# A minibinder against a rubrerythrin domain

A lone histidine sits among the lysines of the site studied here, on a rubrerythrin diiron-binding domain-containing protein from Oceanispirochaeta. The site spans two helical stretches, with alanines, leucines and a valine lying between the charged side chains. All structures and binding effects below are model predictions, and experiments could disagree with them.

Target sequence: MDIFEFSIQMEHDAEELYRTLASKTQQPGIKKIFTMLADDEVKHAKAVEVLQKKQDPSAEKGSMEEVQTIFASIKNEVVDDILSKDLLSELRRARDIEKKGKEFYQEQFSKLDTEAGRKLFKSLSRQEEYHYMTVDNLIDLVERPQWWVENAEFTPMGDDYY

Starting binder, 74 residues: NKEDEEFIDEIIEDVANGDDEAADYVIDLGVPRELILRIVDRAIEAIADMMDEGKGLQVNRLLDFAQALLDYLQ

Structure prediction before any mutation:
Amino acid sequence: MDIFEFSIQMEHDAEELYRTLASKTQQPGIKKIFTMLADDEVKHAKAVEVLQKKQDPSAEKGSMEEVQTIFASIKNEVVDDILSKDLLSELRRARDIEKKGKEFYQEQFSKLDTEAGRKLFKSLSRQEEYHYMTVDNLIDLVERPQWWVENAEFTPMGDDYY
Amino acid sequence: NKEDEEFIDEIIEDVANGDDEAADYVIDLGVPRELILRIVDRAIEAIADMMDEGKGLQVNRLLDFAQALLDYLQ
């Protein structure tokens, strides 16, 4: 699997994760955020497909096995972590995927032969950073739901928040 | 050359603004394969810029355009 094939698979795996998260959440705003994140991953995959189709498939091979192994490990943990039980652990996995995606694009962009390809990978790295920050903000929100459940009746915050 | 650059810039702008016939126009002009590949490169650069600017609709238009040109070149 070359750099482009790996990138495209990575983006589609992220899309699938966000589609799953969207299907599991009942909060309309959060569901919309996951749907938008999933739609973004489709755009990212298509952009890399355009680049791949335009460019020679003889891309750099040496570091790809290590990245593929790391990503496969995360993907297996998602399946084994029983997606139906813990939204917070799902969000932490998504955040880690975005961090690793950012690092992948940042490490690989200088290996591309064209200015267009390098510019695209730099942009994709920034897009993964935006996704990372979005998921990180959702984690902060979710880590406060004990407060929201208890404050549905507008009681003072409990000691477990402080 | 400069005339090619201006042509490419105009095509990219038209696509971003919603011209869904731009790929057929380029194909029908019979321009060299090399110029088509340069147009695709410029579309990729524009996609990168518009992703940074949050212009998802324009990104989709440019993706469809670039894909149509590459399908033609196959």

The binder meets the target through its helices 3 and 4. Each round makes one or more substitutions in the incumbent, the best design so far, and is judged against it.

## The lysine rim: target K43 and K119

Round 1 makes L63I in helix 4, where the leucine rests against target K43, K46 and A47. L63I versus the incumbent: predicted binding is much stronger, and the substitution is kept. I63 holds K46 and A47 but loses K43, and binder Q74 leaves target K53. The contacts do not explain the gain, though the branched isoleucine may simply fit the space better.

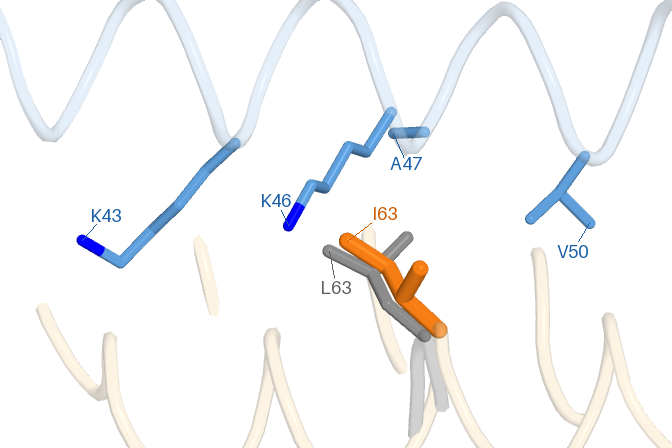
L63I near target K43, K46, A47 and V50, with the old side chain gray, the new one orange and target residues blue. Only one of the repeated predictions is pictured each time, with dashes for its possible hydrogen bonds; the discussion ignores those that don't recur across predictions.

Round 2 makes D49W, replacing a helix 3 aspartate that forms a salt bridge with target K119. The modelled complex is much less tight than the incumbent's, so D49 stays. The tryptophan finds no lasting contact. Leaving K119 without a salt bridge in this design may account for the loss.

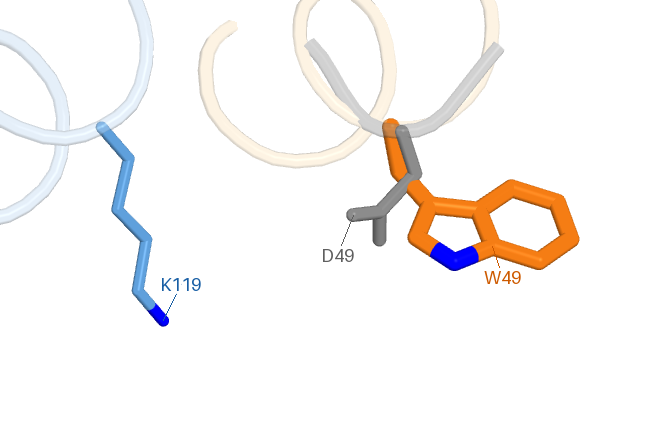
D49W beside target K119.

Round 3 makes N60D, at an asparagine lying against target K43. All told, the variant is predicted to bind more strongly, and it becomes the incumbent. D60 keeps the packing and adds a salt bridge to K43, which binder I63 now also touches. Aspartate is nearly the same shape as asparagine, so the new charge is the likely source of the gain.

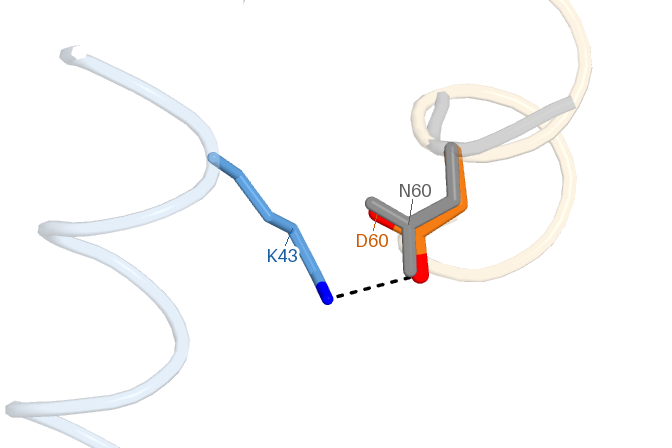
N60D beside target K43.

## Helix 3 along target L120 to Q127

Round 4 makes M51L+D52N+I63M. Binder M51 packs against target L124 and Q127, with a backbone hydrogen bond to Q127. D52 hydrogen-bonds to target S123 and pairs with R126, while I63 covers target K43, K46 and A47. On evaluation, this binder is expected to bind much more weakly, and it is dropped. No reliable binding geometry emerges. Asparagine cannot form the R126 salt bridge, but any of the three changes could be responsible.

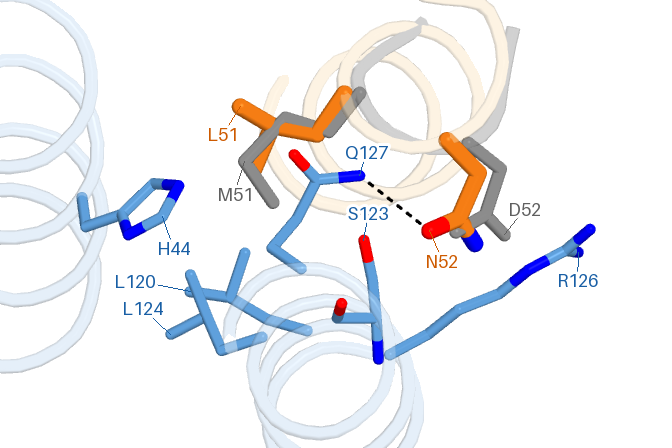
M51L and D52N near target H44, L124, R126 and Q127.

Round 5 makes M51L+I63L+A68V. M51 and I63 start from the same contacts, and binder A68 has no steady partner. The set may render the binder less potent, according to the prediction, and is not kept. The leucine at binder position 51 retains Q127 but loses L124. Binder L63 and D60 both stop packing against target K43, and V68 makes no lasting contact. Thinner packing is a plausible cause, though it cannot be assigned to one substitution.

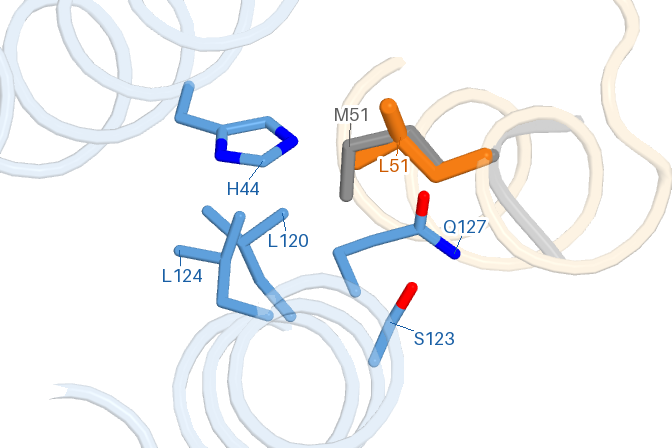
M51L near target H44, L120, L124 and Q127.

Round 6 makes A48R. The binder's alanine sits against target K119 and L120, with a backbone hydrogen bond to S123. Against the incumbent, computed binding is much weaker, and A48 remains. The arginine touches all three residues but loses the hydrogen bond and brings positive charge close to K119. Binder D41 and I44 lose target A116, and I44 also loses L120. Bulk and repulsion probably push the helix away from its seat.

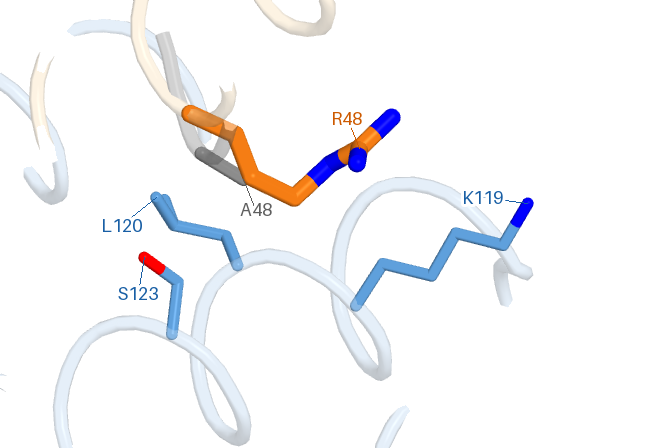
A48R beside target K119, L120 and S123.

Round 7 makes M50K+M51F+Q67E. Binder M50 has no regular contact, M51 lies on target L124 and Q127, and Q67 touches target V50. The resulting complex is predicted to be tighter than the incumbent's, and all three substitutions carry forward. F51 keeps the methionine's contacts and adds target K43, H44, A47 and L120, spanning both helical stretches. K50 has no steady partner, E67 lies near the like-charged target E49, and I63 loses K43. The ring is the likeliest contributor, although this round does not isolate it.

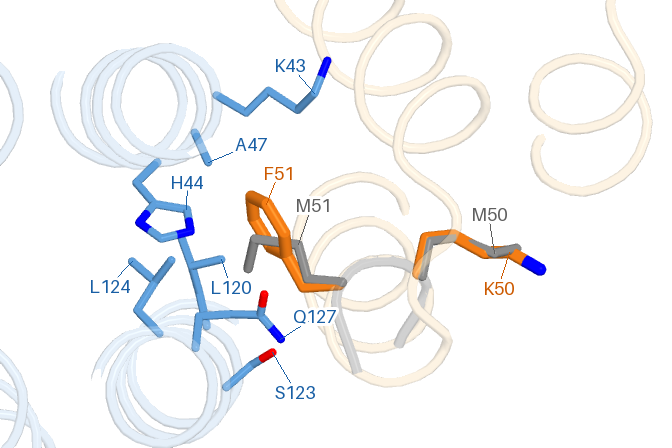
M51F and M50K, with target K43, H44, A47, L120, L124 and Q127.

## The charged border and the nonpolar floor

Round 8 makes L37H+D49G+I63T. Binder L37 leans on target K54, D49 pairs with target K119, and I63 packs against target K46 and A47. Overall, the variant is predicted to bind no differently, so the incumbent stands. H37 still reaches K54, T63 keeps only K46, and binder D41 loses target A116. G49 has no partner, but binder E45 forms a salt bridge with K119, which may compensate.

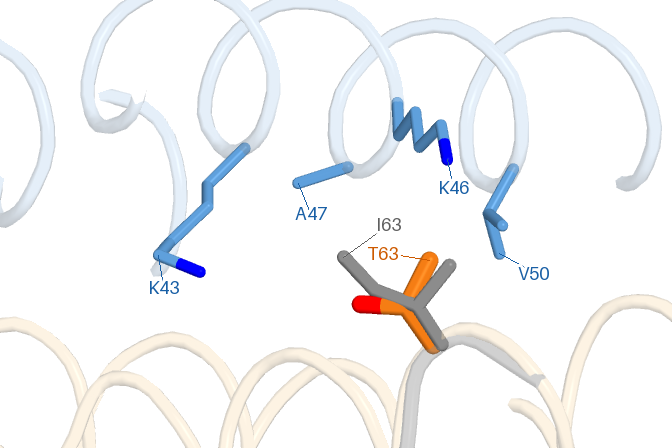
I63T near target K43, K46, A47 and V50.

Round 9 makes D60Q, at the aspartate that packs and pairs with target K43. When evaluated, this binder has much weaker predicted binding and is set aside. The glutamine only grazes target K43 and K46. Together with round 3, this suggests that a short, negatively charged side chain suits the position better than a neutral amide.

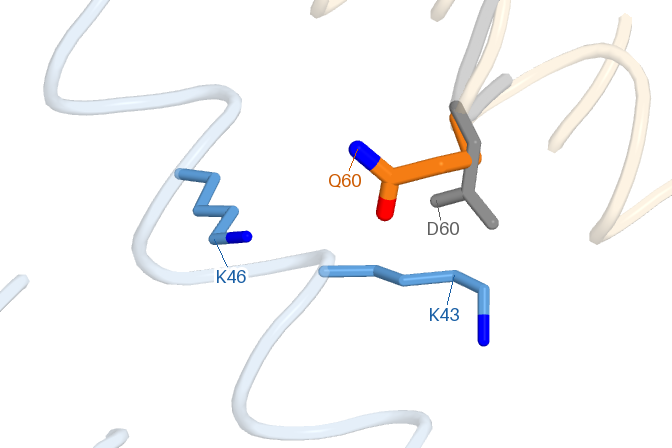
D60Q beside target K43 and K46.

Round 10 makes V40A+D52A+E67N. Binder V40 touches target K54, D52 engages target S123 and R126, and E67 sits near target E49. These substitutions are expected to leave the binder far less potent, and none is retained. The variant has no trustworthy docked arrangement. As in round 4, the acid facing R126 is gone, which is suggestive, but both rounds change other residues too.

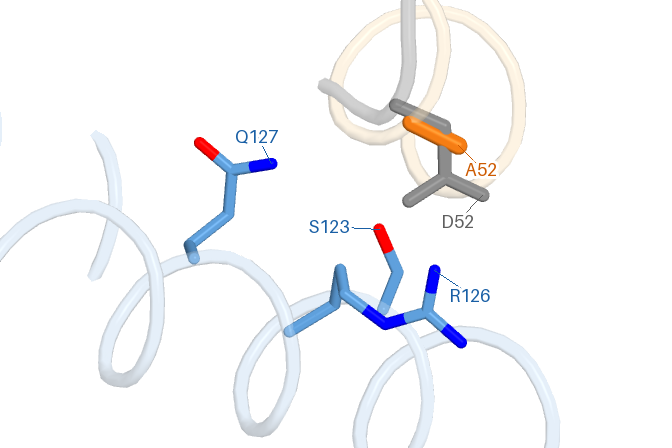
D52A near target S123, R126 and Q127.

Round 11 makes I44L+E45K+A48K. Binder I44 lies across target V50, L51, A116 and L120. E45 touches target A116 and K119, and A48 sits against target K119, L120 and S123. This trio versus the incumbent: much weaker in the prediction, and discarded. Its placement on the target is uncertain. Two new lysines near K119 could repel it, and leucine may fit the nonpolar floor differently, but these effects cannot be separated.

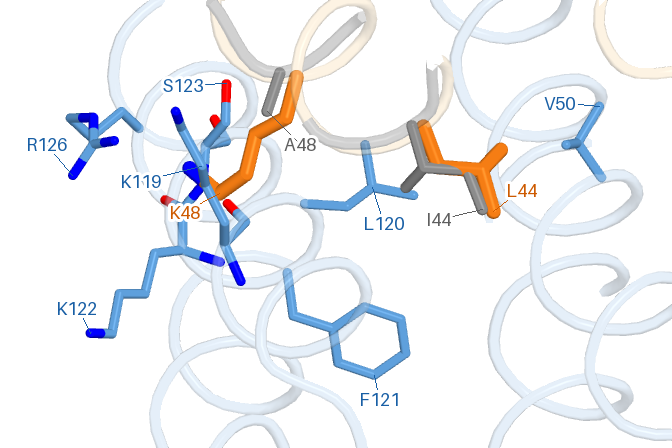
I44L and A48K laid onto the earlier design's pose, near target V50, K119, L120 and S123.

Round 12 makes E45Q+I63F+D71R. Binder E45 rests on target A116 and K119, I63 on target K46 and A47, and D71 forms a salt bridge with target K53. The complex is computed to be far less tight, leaving the incumbent in place. No dependable pose is found. Removing two acids and adding an arginine plausibly suits this lysine-rich surface poorly, and phenylalanine may crowd position 63.

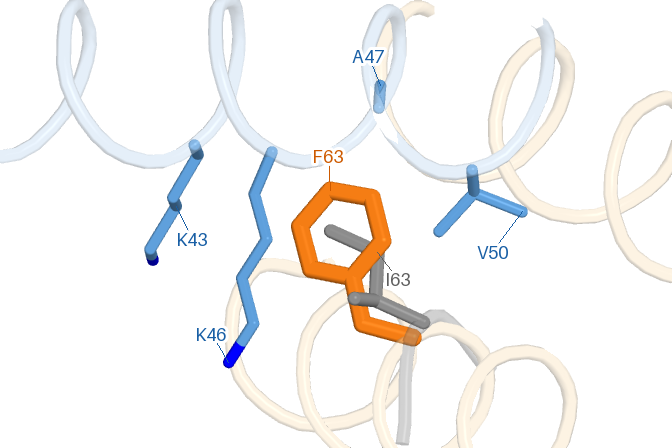
I63F near target K43, K46, A47 and V50.

## Between the target helices, and out to K54 and K119

Round 13 makes F51L+D60N+I63L. Binder F51 spans target K43, H44, A47, L120, L124 and Q127, D60 pairs with K43, and I63 covers target K46 and A47. Taken together, the changes give much weaker predicted binding and are dropped. The leucine at binder position 51 keeps only Q127, N60 merely brushes K43, and L63 holds the same partners as isoleucine. Lost packing and a lost salt bridge probably both matter.

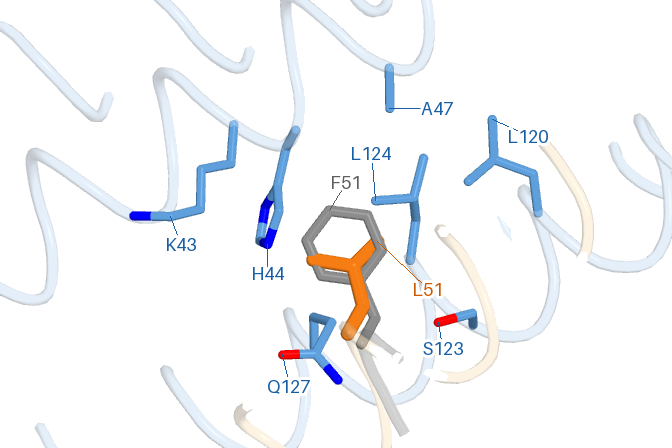
F51L with target K43, H44, A47, L120, L124 and Q127.

Round 14 makes I47K, at a binder isoleucine only lightly in contact with target A47 and L120. Evaluation predicts much weaker binding than the incumbent's, so I47 stays. The variant cannot be placed with confidence. A charge may be costly beside these nonpolar residues, or the isoleucine may support the binder's own fold.

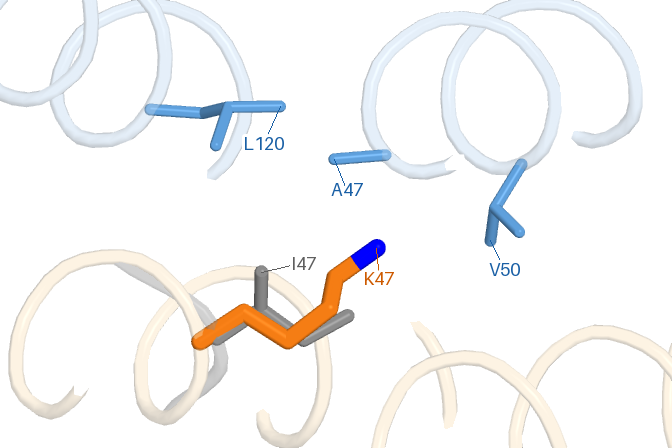
I47K near target A47, V50 and L120.

Round 15 makes I44H+F51L+A66V. Binder I44 covers target V50, L51, A116 and L120, F51 reaches from target H44 to Q127, and A66 touches target V50. The prediction is that this set renders the binder far less potent, and it is not adopted. There is no reliable pose to inspect. A polar side chain on the nonpolar floor, a missing ring and extra bulk at position 66 are all possible causes.

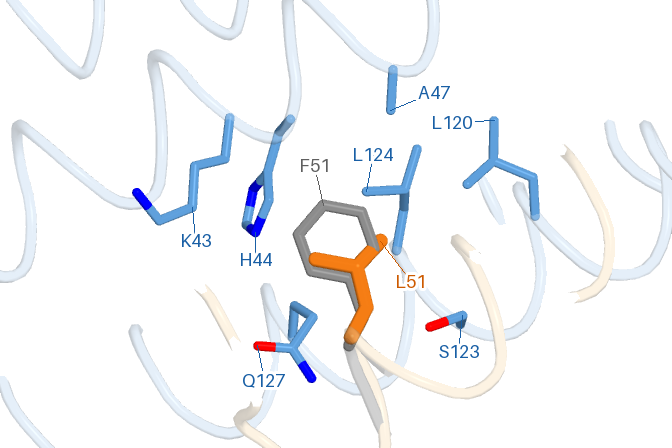
F51L near target H44, A47, L120, L124 and Q127.

Round 16 makes L37A, shortening the leucine that leans on target K54. Compared with the incumbent, predicted binding is about equivalent, and L37 is retained. The alanine scarcely reaches K54, while binder I44 gains contact with it. Since histidine is also tolerated within the round 8 combination, this position appears to contribute little.

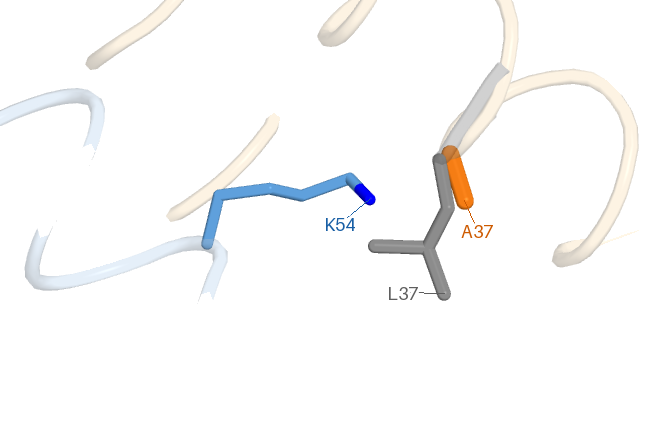
L37A beside target K54.

Round 17 makes F51H, exchanging the ring that lies between the two target stretches, from H44 across to L124 and Q127. The modelled complex is much less tight, and F51 stays. Histidine keeps only the packing and backbone hydrogen bond with Q127. This single substitution shows that the predictions depend on position 51, and suggests that a smaller, polar ring cannot replace phenylalanine's packing.

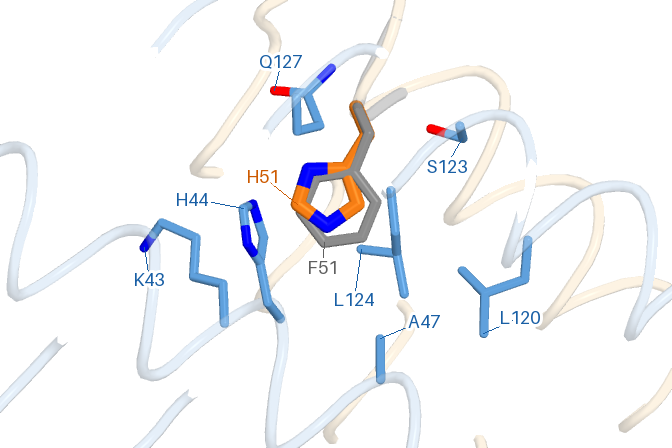
F51H with target K43, H44, A47, L120, L124 and Q127.

Round 18 makes D49W in the current incumbent, where the aspartate still pairs with target K119. On balance, the variant is predicted to bind about as strongly, and the incumbent is unchanged. W49 just skims target S123, while binder E45 takes up a salt bridge with K119. That handover, seen in round 8 but not round 2, may explain why the same substitution fares differently here.

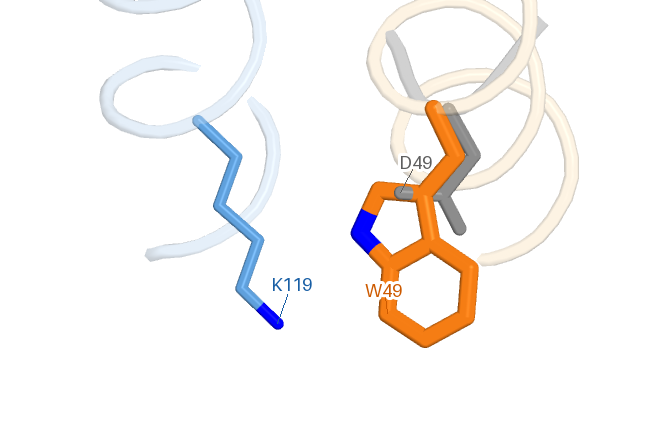
D49W alongside target K119.

## The whole interface

The best design comes from round 7 and carries M50K+M51F+N60D+I63I's neighbour-free swap L63I and Q67E. It is predicted to bind much more strongly than the starting binder, with a confidently modelled interface.

Final sequence: NKEDEEFIDEIIEDVANGDDEAADYVIDLGVPRELILRIVDRAIEAIADKFDEGKGLQVDRLIDFAEALLDYLQ

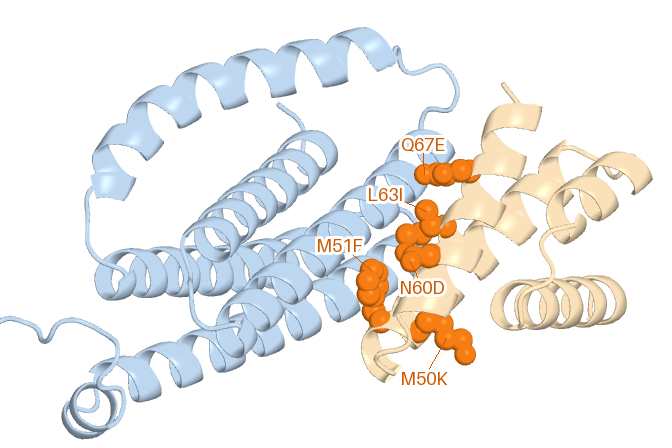
The final complex, with the target pale blue, the binder pale orange and side chains that differ from the start as orange spheres.

The predictions favor a nonpolar center on helix 3. Phenylalanine at binder position 51 bridges the target's two stretches, where methionine, leucine and histidine reach fewer residues. Position 48 is best left as alanine and position 47 as isoleucine. I44 covers the floor of target V50, L51, A116 and L120, though it is only ever changed in combination. On helix 4, isoleucine is preferred to leucine at position 63.

Around that center, the predictions favor acids facing the target's basic residues. The clearest case is binder D60 opposite K43. Target K119 appears to need a partner, which either binder D49 or E45 can supply. Binder D52 with R126, D71 with K53 and D41 with K54 complete the pattern, but none is tested alone. Position 37 is permissive. The changes to avoid are positive charge at binder positions 47 and 48, a neutral amide at 60, and a smaller or more polar side chain at 51.